Student: The target is 1,4-dihydroxy-2-naphthoyl-CoA synthase, with this sequence: MIYPDETMLYAPVEWHDCSEGYTDIRYEKSTDGIAKITINRPQVRNAFRPLTVKEMIQALADARYDDNVGVIILTGEGDKAFCAGGDQKVRGDYGGYQDDSGVHHLNVLDFQRQIRTCPKPVVAMVAGYSIGGGHVLHMMCDLTIAAENAIFGQTGPKVGSFDGGWGASYMARIVGQKKAREIWFLCRQYDAQQALDMGLVNTVVPLADLEKETVRWCREMLQNSPMALRCLKAALNADCDGQAGLQELAGNATMLFYMTEEGQEGRNAFNQKRQPDFSKFKRNP

The starting minibinder is: GYYVIVYRARKEPNEIKLYVAPDDESKFDEVSAKFEELEENGDQFIELFIEDEEEVERLKRII

Here is the predicted structure of the unmutated complex.
């Protein structure tokens, strides 16, 4: 961080409210390229219900396609919880739950996937509880900035539930197999310093400094090439997401190829009523 | 649907307990008060959202 202007990085942020139509979340954008999605059910410690997830999906999609947004924050309202849990993954013999359409599904898995495939960095800003399904949400974000009062953990096995997808397998990539098994098998909760020590979060700050430090990190990323960042996120995800992870990296590569003269030769030859000639292009870029 | 707080009281550490509230904003002050109580007592908890009352009753039988 050798040389950004500290005054600019810590300058007050101006949030513009984009929350019209949302019930369970707040959605805000800064003039300097940050979108913030806030779970806004603090009296129930920001546990998500199906509507909460639907609204977060809508806000994340809006931020993804807004060229004025380069980085996204996910957080919870207040200082008691980022997200203390959420919708039960399995319902009865069929699993999932019905929304207004009557279709059985579990929207939170879709949101998790969309966080990972978003071509912009997503930062979890965590105060208080990040447990159960809320713990999984922060892990799906690219980075986690935690307040000193943050609490992390899993308790699904105590109530006959679990997350066998990213909540388990990806956790092991973050903290290692032994710690992941300890978290899941013993249903333990950890404070912010323990989470930092195991690699679960990137940094811990005083609660009063949480947003200021998170915004500082966002501003640092906004000074970097957005094309480089999206390609790096896709490459990092491809390490562990299989063919689904590769899809985003491949899409980036295809888009860049079509911007080259070689990528345009087929259309150019067609428009010029000639055979394409690829022999004129370098064999090494 | 229902918010379900699963917790362990410090004075009864061998028992897992449930606090169940309907998803009704008129009840949120009571739910928030329950969280305040658990936090003051140092009781560990998690929260679930369960759509179906039958599933809540099944959970009570497991606990």
């Amino acid at each position: 961080m050798i040389y950004p202007d500290e005054t600019m990085l810590y300058a007050p942020v101006e949030w513009h409210d984009c929350s019209e139509g949302y019930t369970d979340i707040r959605y805000e954008k800064s003039t300097d390229g940050i979108a913030k999605i806030t779970i806004n059910r603090p009296q129930v410690r920001n546990a998500f219900r199906p509507l909460t997830v639907k609204e977060m999906i809508q806000a994340l999609a809006d931020a993804r396609y807004d060229d004025n947004v380069g980085v996204i924050i996910l957080t919870g309202e207040g200082d008691k919880a980022f997200c203390a849990g959420g919708d039960q993954k399995v319902r009865g013999d069929y699993g999932g739950y019905q929304d207004d359409s009557g279709v059985h599904h579990l929207n939170v898995l879709d949101f998790q996937r969309q966080i990972r495939t978003c071509p912009k960095p997503v930062v979890a800003m965590v105060a208080g509880y990040s447990i159960g399904g809320g713990h999984v949400l922060h892990m799906m974000c690219d980075l986690t900035i935690a307040a000193e009062n943050a609490i992390f953990g899993q308790t699904g096995p105590k109530v006959g539930s679990f997350d066998g997808g990213w909540g388990a397998s990806y956790m092991a990539r973050i903290v290692g197999q032994k710690k992941a098994r300890e978290i899941w098998f013993l249903c333990r909760q950890y404070d912010a310093q323990q989470a930092l020590d195991m690699g679960l979060v990137n940094t811990v700050v005083p609660l009063a400094d949480l947003e200021k430090e998170t915004v500082r990190w966002c501003r640092e990323m906004l000074q970097n090439s957005p094309m480089a960042l999206r390609c790096l996120k896709a490459a990092l995800n491809a390490d562990c997401d299989g063919q689904a992870g590769l899809q985003e990296l491949a899409g980036n590569a295809t888009m860049l190829f079509y911007m080259t003269e070689e990528g345009q030769e087929g259309r150019n030859a067609f428009n010029q009523k000639r055979q394409p000639d690829f022999s004129k292009f370098k064999r090494n870029p | 649907g229902y918010y379900v707080i699963v917790y362990r009281a410090r004075k009864e550490p061998n028992e897992i307990k449930l606090y169940v509230a309907p998803d009704d904003e008129s009840k949120f002050d009571e739910v928030s008060a329950k969280f305040e109580e658990l936090e003051e007592n140092g009781d560990q908890f998690i929260e679930l959202f369960i759509e179906d009352e039958e599933e809540v009753e099944r959970l009570k039988r497991i606990i």

Everything said here about structures and binding is computed, not measured.

The first design makes the binder mutations Asp23Phe, Ser26Gly, Leu38Ile and Glu55Gln. Loop residue Asp23 forms salt bridges with target Arg41 and Arg49, and Glu55 in helix 2 rests against target Arg91. The other two, in helix 1, make no steady contact. What happens?

Tutor: It scores far below the start, which remains the parent, the design that mutations build on. No reliable pose emerges. Losing the salt bridges is a plausible cause, though any of the four mutations could contribute.

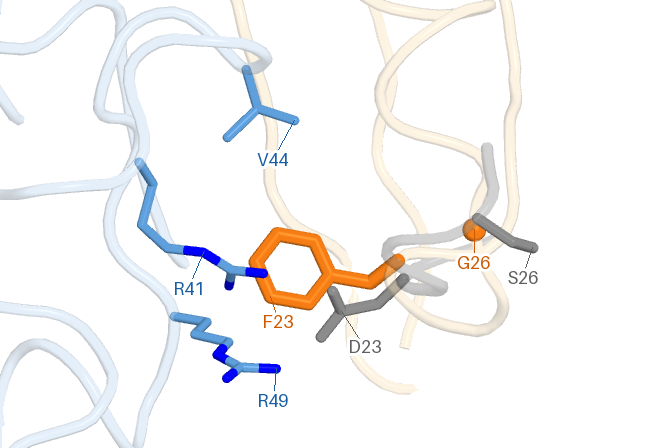
Asp23Phe and Ser26Gly overlaid on the parent's pose near target Arg41 and Arg49, with old side chains gray, new ones orange and target residues blue. Only one of the repeated predictions is pictured each time, with dashes for its possible hydrogen bonds; the text counts only contacts that most of the models share.

Student: And with only Asp23Phe and Glu55Gln, the two positions that touch those arginines?

Tutor: Predicted affinity again decreases sharply, with no dependable pose. The helix 1 mutations are therefore not needed for a large drop.

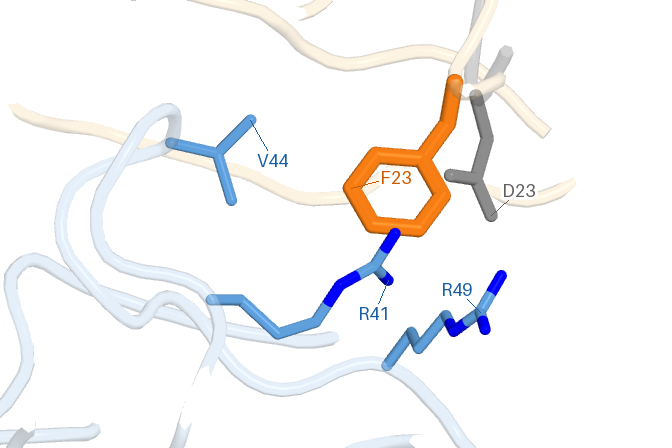
Asp23Phe overlaid on the parent's pose near target Arg41, Val44 and Arg49.

Student: What about Asp23Trp with Tyr3Trp? Tyr3, in strand 1, hydrogen-bonds to target Arg41 and touches target Val44 and Ala47.

Tutor: This greatly underperforms in silico and cannot be placed reliably. Every design so far puts an aromatic ring at position 23, suggesting that the acid matters in this pose, although it is never changed alone.

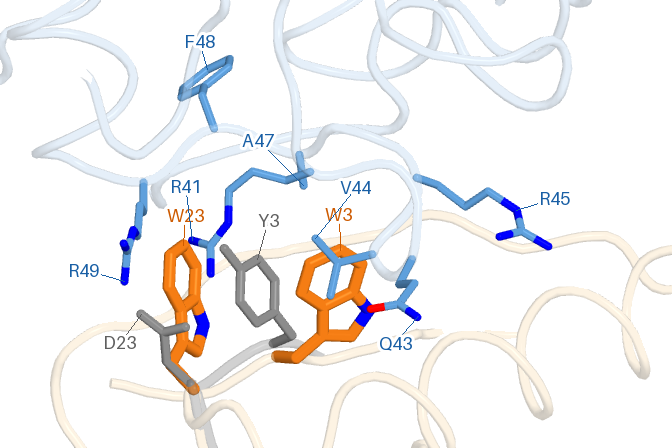
Tyr3Trp and Asp23Trp overlaid on the parent's pose near target Arg41, Val44 and Arg49.

Student: How do Phe49Tyr and Arg58Tyr fare? Phe49, in strand 3, lies against target Arg49 and Pro50 and pairs its backbone with target Gly86 and Gln88. Arg58, in helix 2, grazes target Gly92.

Tutor: The design scores above the parent and replaces it. Tyr49 keeps those contacts and adds target Asp87, while Tyr58 reaches target Val90 and Arg91. The extra packing may outweigh what is lost: binder Glu47's backbone bonds to target Ala84 and Gly86, and binder Asp23's packing against target Arg49.

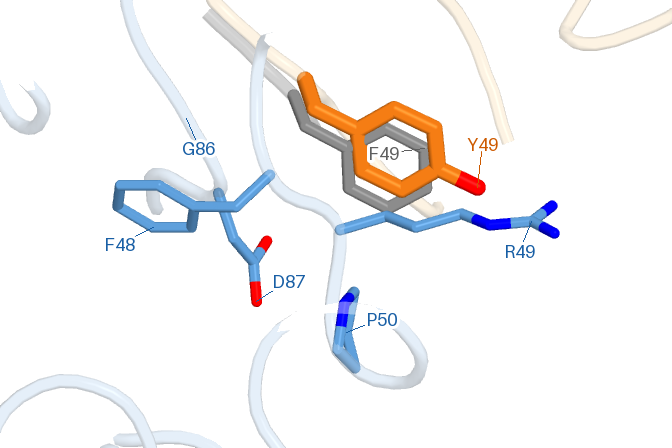
Phe49Tyr beside target Arg49, Pro50 and Asp87.

Student: Consider Tyr2Leu, Ile16Leu, Phe28Glu and Tyr49Phe, which removes that new hydroxyl. Phe28, in helix 1, touches target Gln43 and Val44. Tyr2 in strand 1 and Ile16 in a loop have no steady partner here.

Tutor: Together they are predicted to destabilize the complex severely. With no trustworthy pose, the contacts cannot tell us which mutation is responsible.

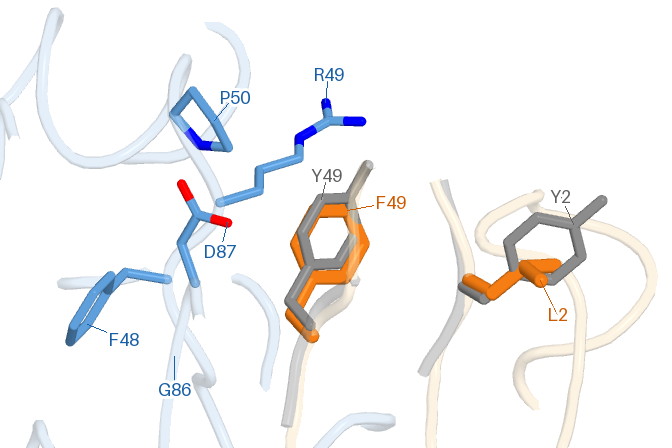
Tyr49Phe and Tyr2Leu overlaid on the parent's pose, with target Arg49, Pro50 and Asp87.

Student: And Ser26Asp with Leu48Ile? Ser26 has no lasting contact, while Leu48, in strand 3, sits against target Gln88 and Val159.

Tutor: That scores far below the parent and gives no convincing pose. Aspartate adds charge to helix 1 and isoleucine branches closer to the backbone, but the cause is unclear.

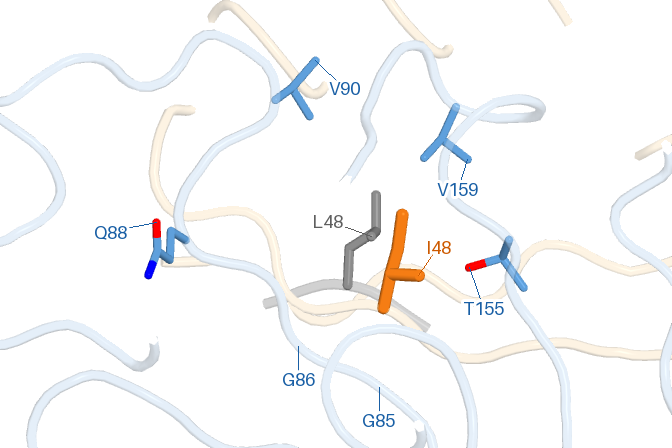
Leu48Ile with target Gln88, Thr155 and Val159.

Student: Suppose Leu48Ile comes with Glu51Met instead. Glu51, also in strand 3, touches target Pro50 and lies near the like charge of target Asp87.

Tutor: Predicted affinity increases, and this becomes the parent. The pose shifts, with strand 3 slipping by a residue. Ile48 now touches target Val44 and Ala84 and pairs its backbone with target Ala84 and Gly86, while Met51 meets target Gln88. Binder Glu39 gains a salt bridge to target Lys80, and binder Asp23 loses its bridge to target Arg41. Relieved repulsion and isoleucine's preference for strands may both help, but Leu48Ile evidently does not guarantee a gain.

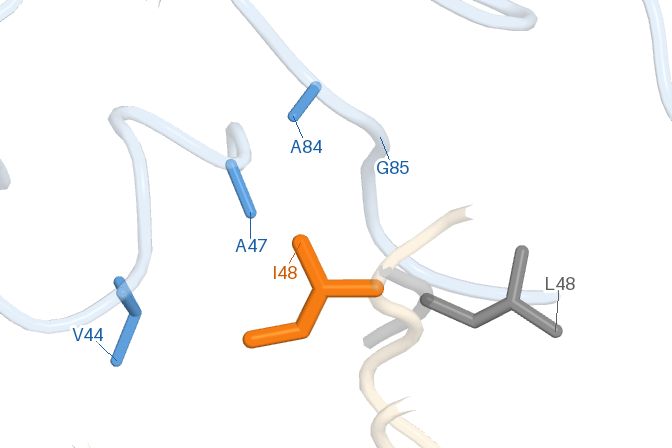
Leu48Ile near target Val44 and Ala84, with the old binder overlaid on the new pose.

Student: What do Tyr49Asn and Glu55Leu do? Both old residues now touch target Gln88, and Tyr49 also contacts target Val159 and hydrogen-bonds to target Thr155.

Tutor: They are expected to reduce affinity greatly, and the binder has no clear placement. Asparagine is probably too small and polar to replace the ring, though leucine may also suit its polar neighbour poorly.

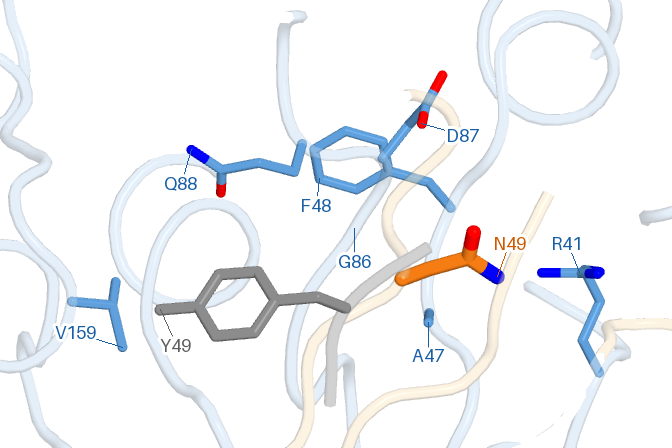
Tyr49Asn overlaid on the parent's pose near target Gln88 and Val159.

Student: How about Tyr3Arg and Glu39Asp? Tyr3 still contacts target Arg41 and Val44, and Glu39, in helix 1, has that bridge to target Lys80.

Tutor: The design underperforms badly in silico, without a credible pose. Arg3 might repel target Arg41, and the shorter aspartate might not reach the lysine.

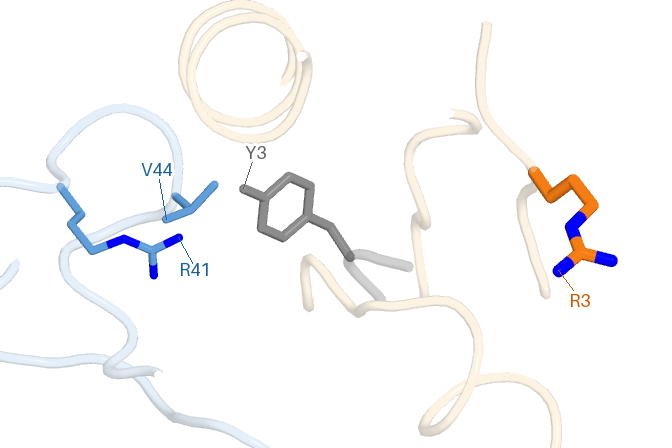
Tyr3Arg overlaid on the parent's pose near target Arg41 and Val44.

Student: And Ile50Glu with Asp52Tyr? Ile50, in strand 3, leans on target Arg49 and Asp87, with backbone bonds to target Gly86 and Gln88. Loop residue Asp52 has no steady contact.

Tutor: It scores below the parent. Glu50 forms salt bridges with target Arg41 and Lys89, and binder Tyr52 and Asp23 also engage that lysine. However, the isoleucine's packing disappears and the backbone pairing moves to target Gln88 and Lys89. The new charge pairs apparently do not compensate.

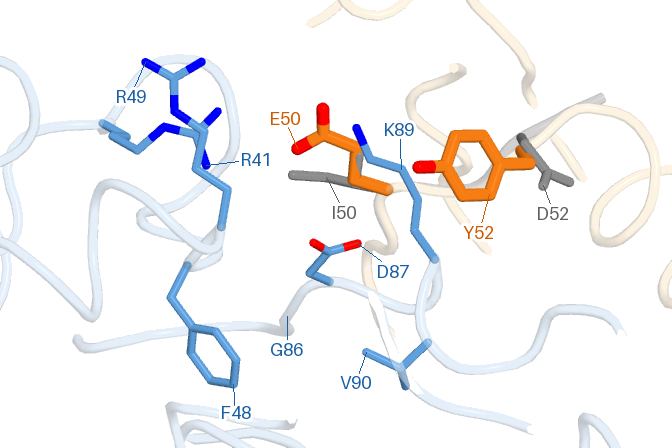
Ile50Glu and Asp52Tyr with target Arg41, Arg49, Asp87 and Lys89.

Student: What if Phe28Glu and Tyr49Phe return on this parent? Phe28 touches target Gln43 and Val44, and Tyr49 has its hydrogen bond to target Thr155.

Tutor: The pair is predicted to stabilize the complex and is carried forward. Glu28 forms a salt bridge with target Arg41, while Phe49 loses the hydrogen bond but stays against target Gln88 and Val159. Giving that arginine an acidic partner again may explain the gain. The earlier drop with these mutations involved a different parent pose, plus Tyr2Leu and Ile16Leu, so context seems to matter.

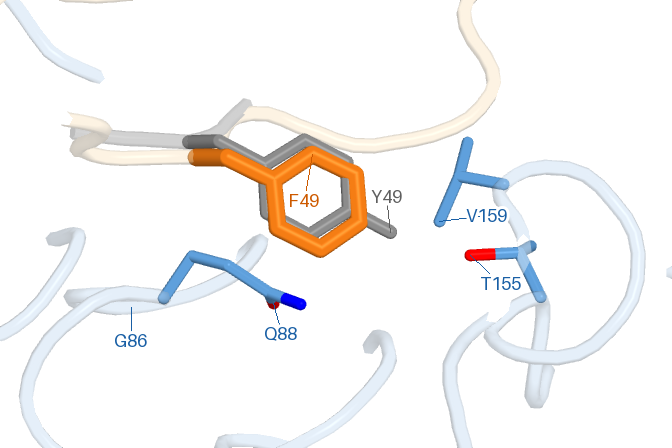
Tyr49Phe beside target Gln88, Thr155 and Val159.

Student: What follows from Ile16Phe and Ile48Leu? Ile16 only brushes target Lys158, and Ile48 sits against target Val44 and Ala84.

Tutor: Predicted affinity decreases. Phe16 settles against that lysine, but binder Ile46 loses contact with it. Leu48 keeps the backbone bonds while trading packing on target Ala84 for Ala47. Either loss could matter, despite new contacts elsewhere, including a bridge from binder Glu25 to target Arg49.

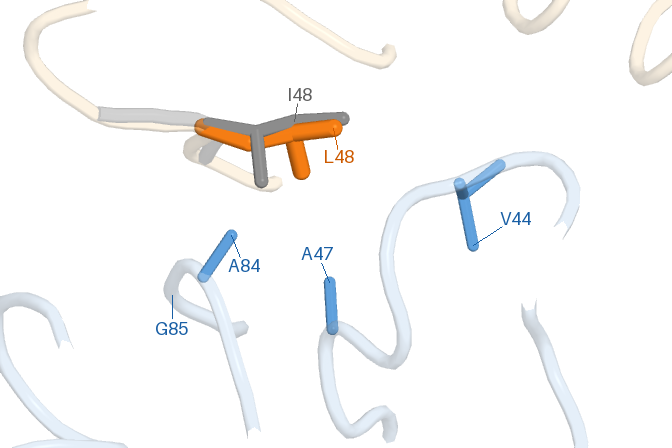
Ile48Leu with target Val44, Ala47 and Ala84.

Student: Take Ala9Asp, Ser32Asp, Glu55Gln and Tyr58Arg. Ser32, in helix 1, touches target Gln43 and shares a backbone bond with it. Glu55 contacts target Gln88, while Tyr58 and loop residue Ala9 have no steady partner in this pose.

Tutor: This outperforms the parent in silico and takes its place. Asp32 keeps serine's contacts and adds a salt bridge to target Arg45. Gln55 adds a hydrogen bond to the backbone of target Gln88, as an amide can donate one where a carboxylate cannot. Asp9 and Arg58 make no lasting contact, so the other two are the likelier contributors, though neither is isolated.

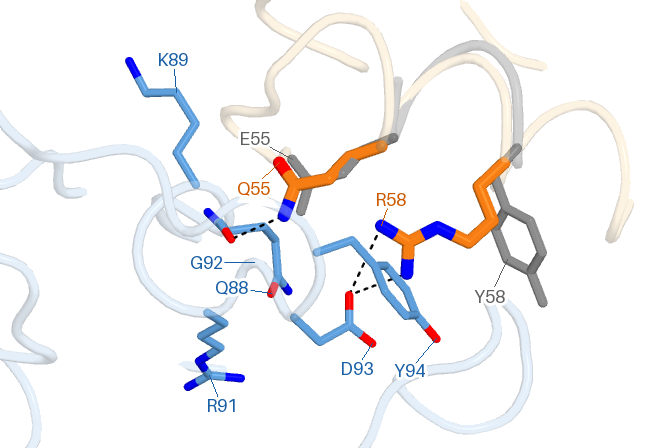
Glu55Gln and Tyr58Arg with target Gln88, Lys89 and Arg91.

Student: What about Asp32Tyr and Ile50Lys, changing the acid paired with target Arg45 and the isoleucine against target Arg49 and Asp87?

Tutor: They are expected to reduce affinity. Tyr32 still touches target Gln43 but loses the salt bridge and backbone bond, a likely cost. Lys50 keeps isoleucine's contacts, although its charge may be unwelcome beside target Arg49.

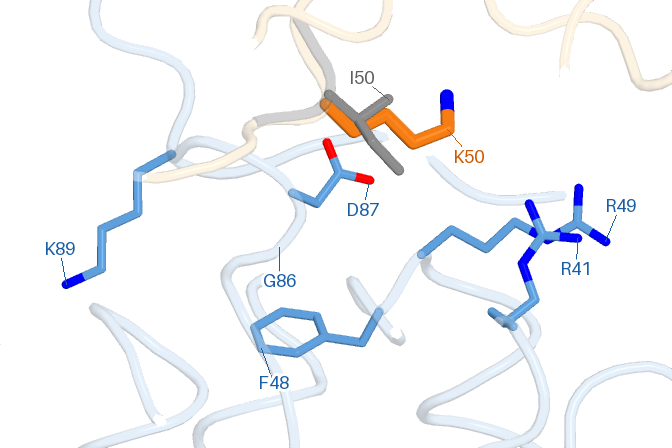
Ile50Lys with target Arg41, Arg49 and Asp87.

Student: And Tyr2Leu, Asp32His, Leu38Ile and Ile48Leu? Tyr2 and Leu38 lack steady contacts, Asp32 engages target Gln43 and Arg45, and Ile48 touches target Val44 and Ala84.

Tutor: The design scores below the parent. His32 hydrogen-bonds to target Arg45 but lacks the salt bridge and backbone bond, and Leu48 again swaps target Ala84 packing for Ala47. Either could explain the decline, which comes even though binder Gln55 gains contact with target Tyr94. Leu2 and Ile38 find no steady partners.

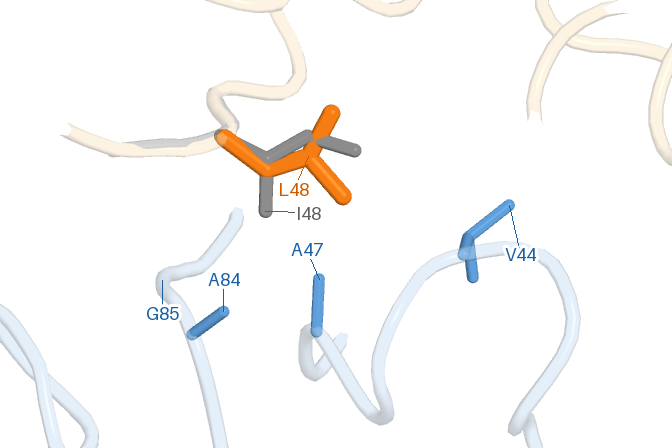
Ile48Leu beside target Val44, Ala47, Ala84 and Gly85.

Student: Which design is best overall?

Tutor: The one carrying Ala9Asp, Phe28Glu, Ser32Asp, Leu48Ile, Glu51Met and Glu55Gln, with positions 49 and 58 back to their original residues. It far outperforms the start in silico, and its interface is predicted with confidence: GYYVIVYRDRKEPNEIKLYVAPDDESKEDEVDAKFEELEENGDQFIEIFIMDEEQVERLKRII

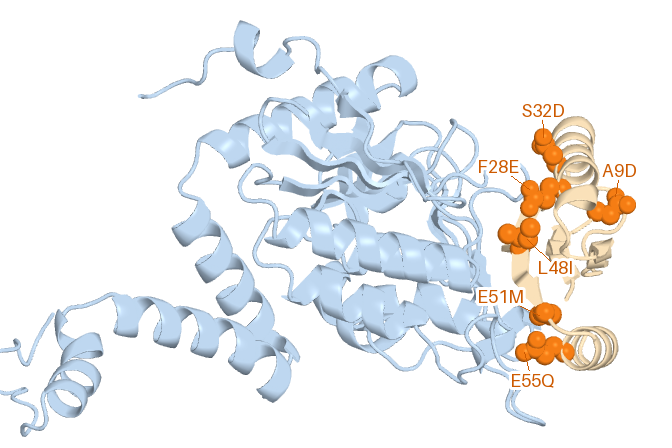
The final complex, with the target pale blue, the binder pale orange and side chains that differ from the start as orange spheres.

Student: So what does this target want from a binder?

Tutor: The predictions favor a strand that pairs its backbone with target Ala84, Gly86 and Gln88, here through binder Ile48 and Ile50. They favor nonpolar side chains along it: those isoleucines, an aromatic ring at 49 against target Val159, and methionine at 51. Binder Tyr3, Val31 and Phe35 cover target Val44, though the latter two are never varied.

Around this core, they favor acids facing positive charges: binder Glu28 with target Arg41, binder Asp32 with target Arg45, binder Glu39 with target Lys80, and binder Asp23 with target Lys89. An amide at 55 suits the backbone of target Gln88.

Because the mutations come in groups, the cautions are inferences. On the binder, the predictions argue against aromatic rings at 23 or 32, arginine at 3, a shorter acid at 39, a small polar residue at 49, either charge at 50 and, once the strand has shifted, leucine at 48.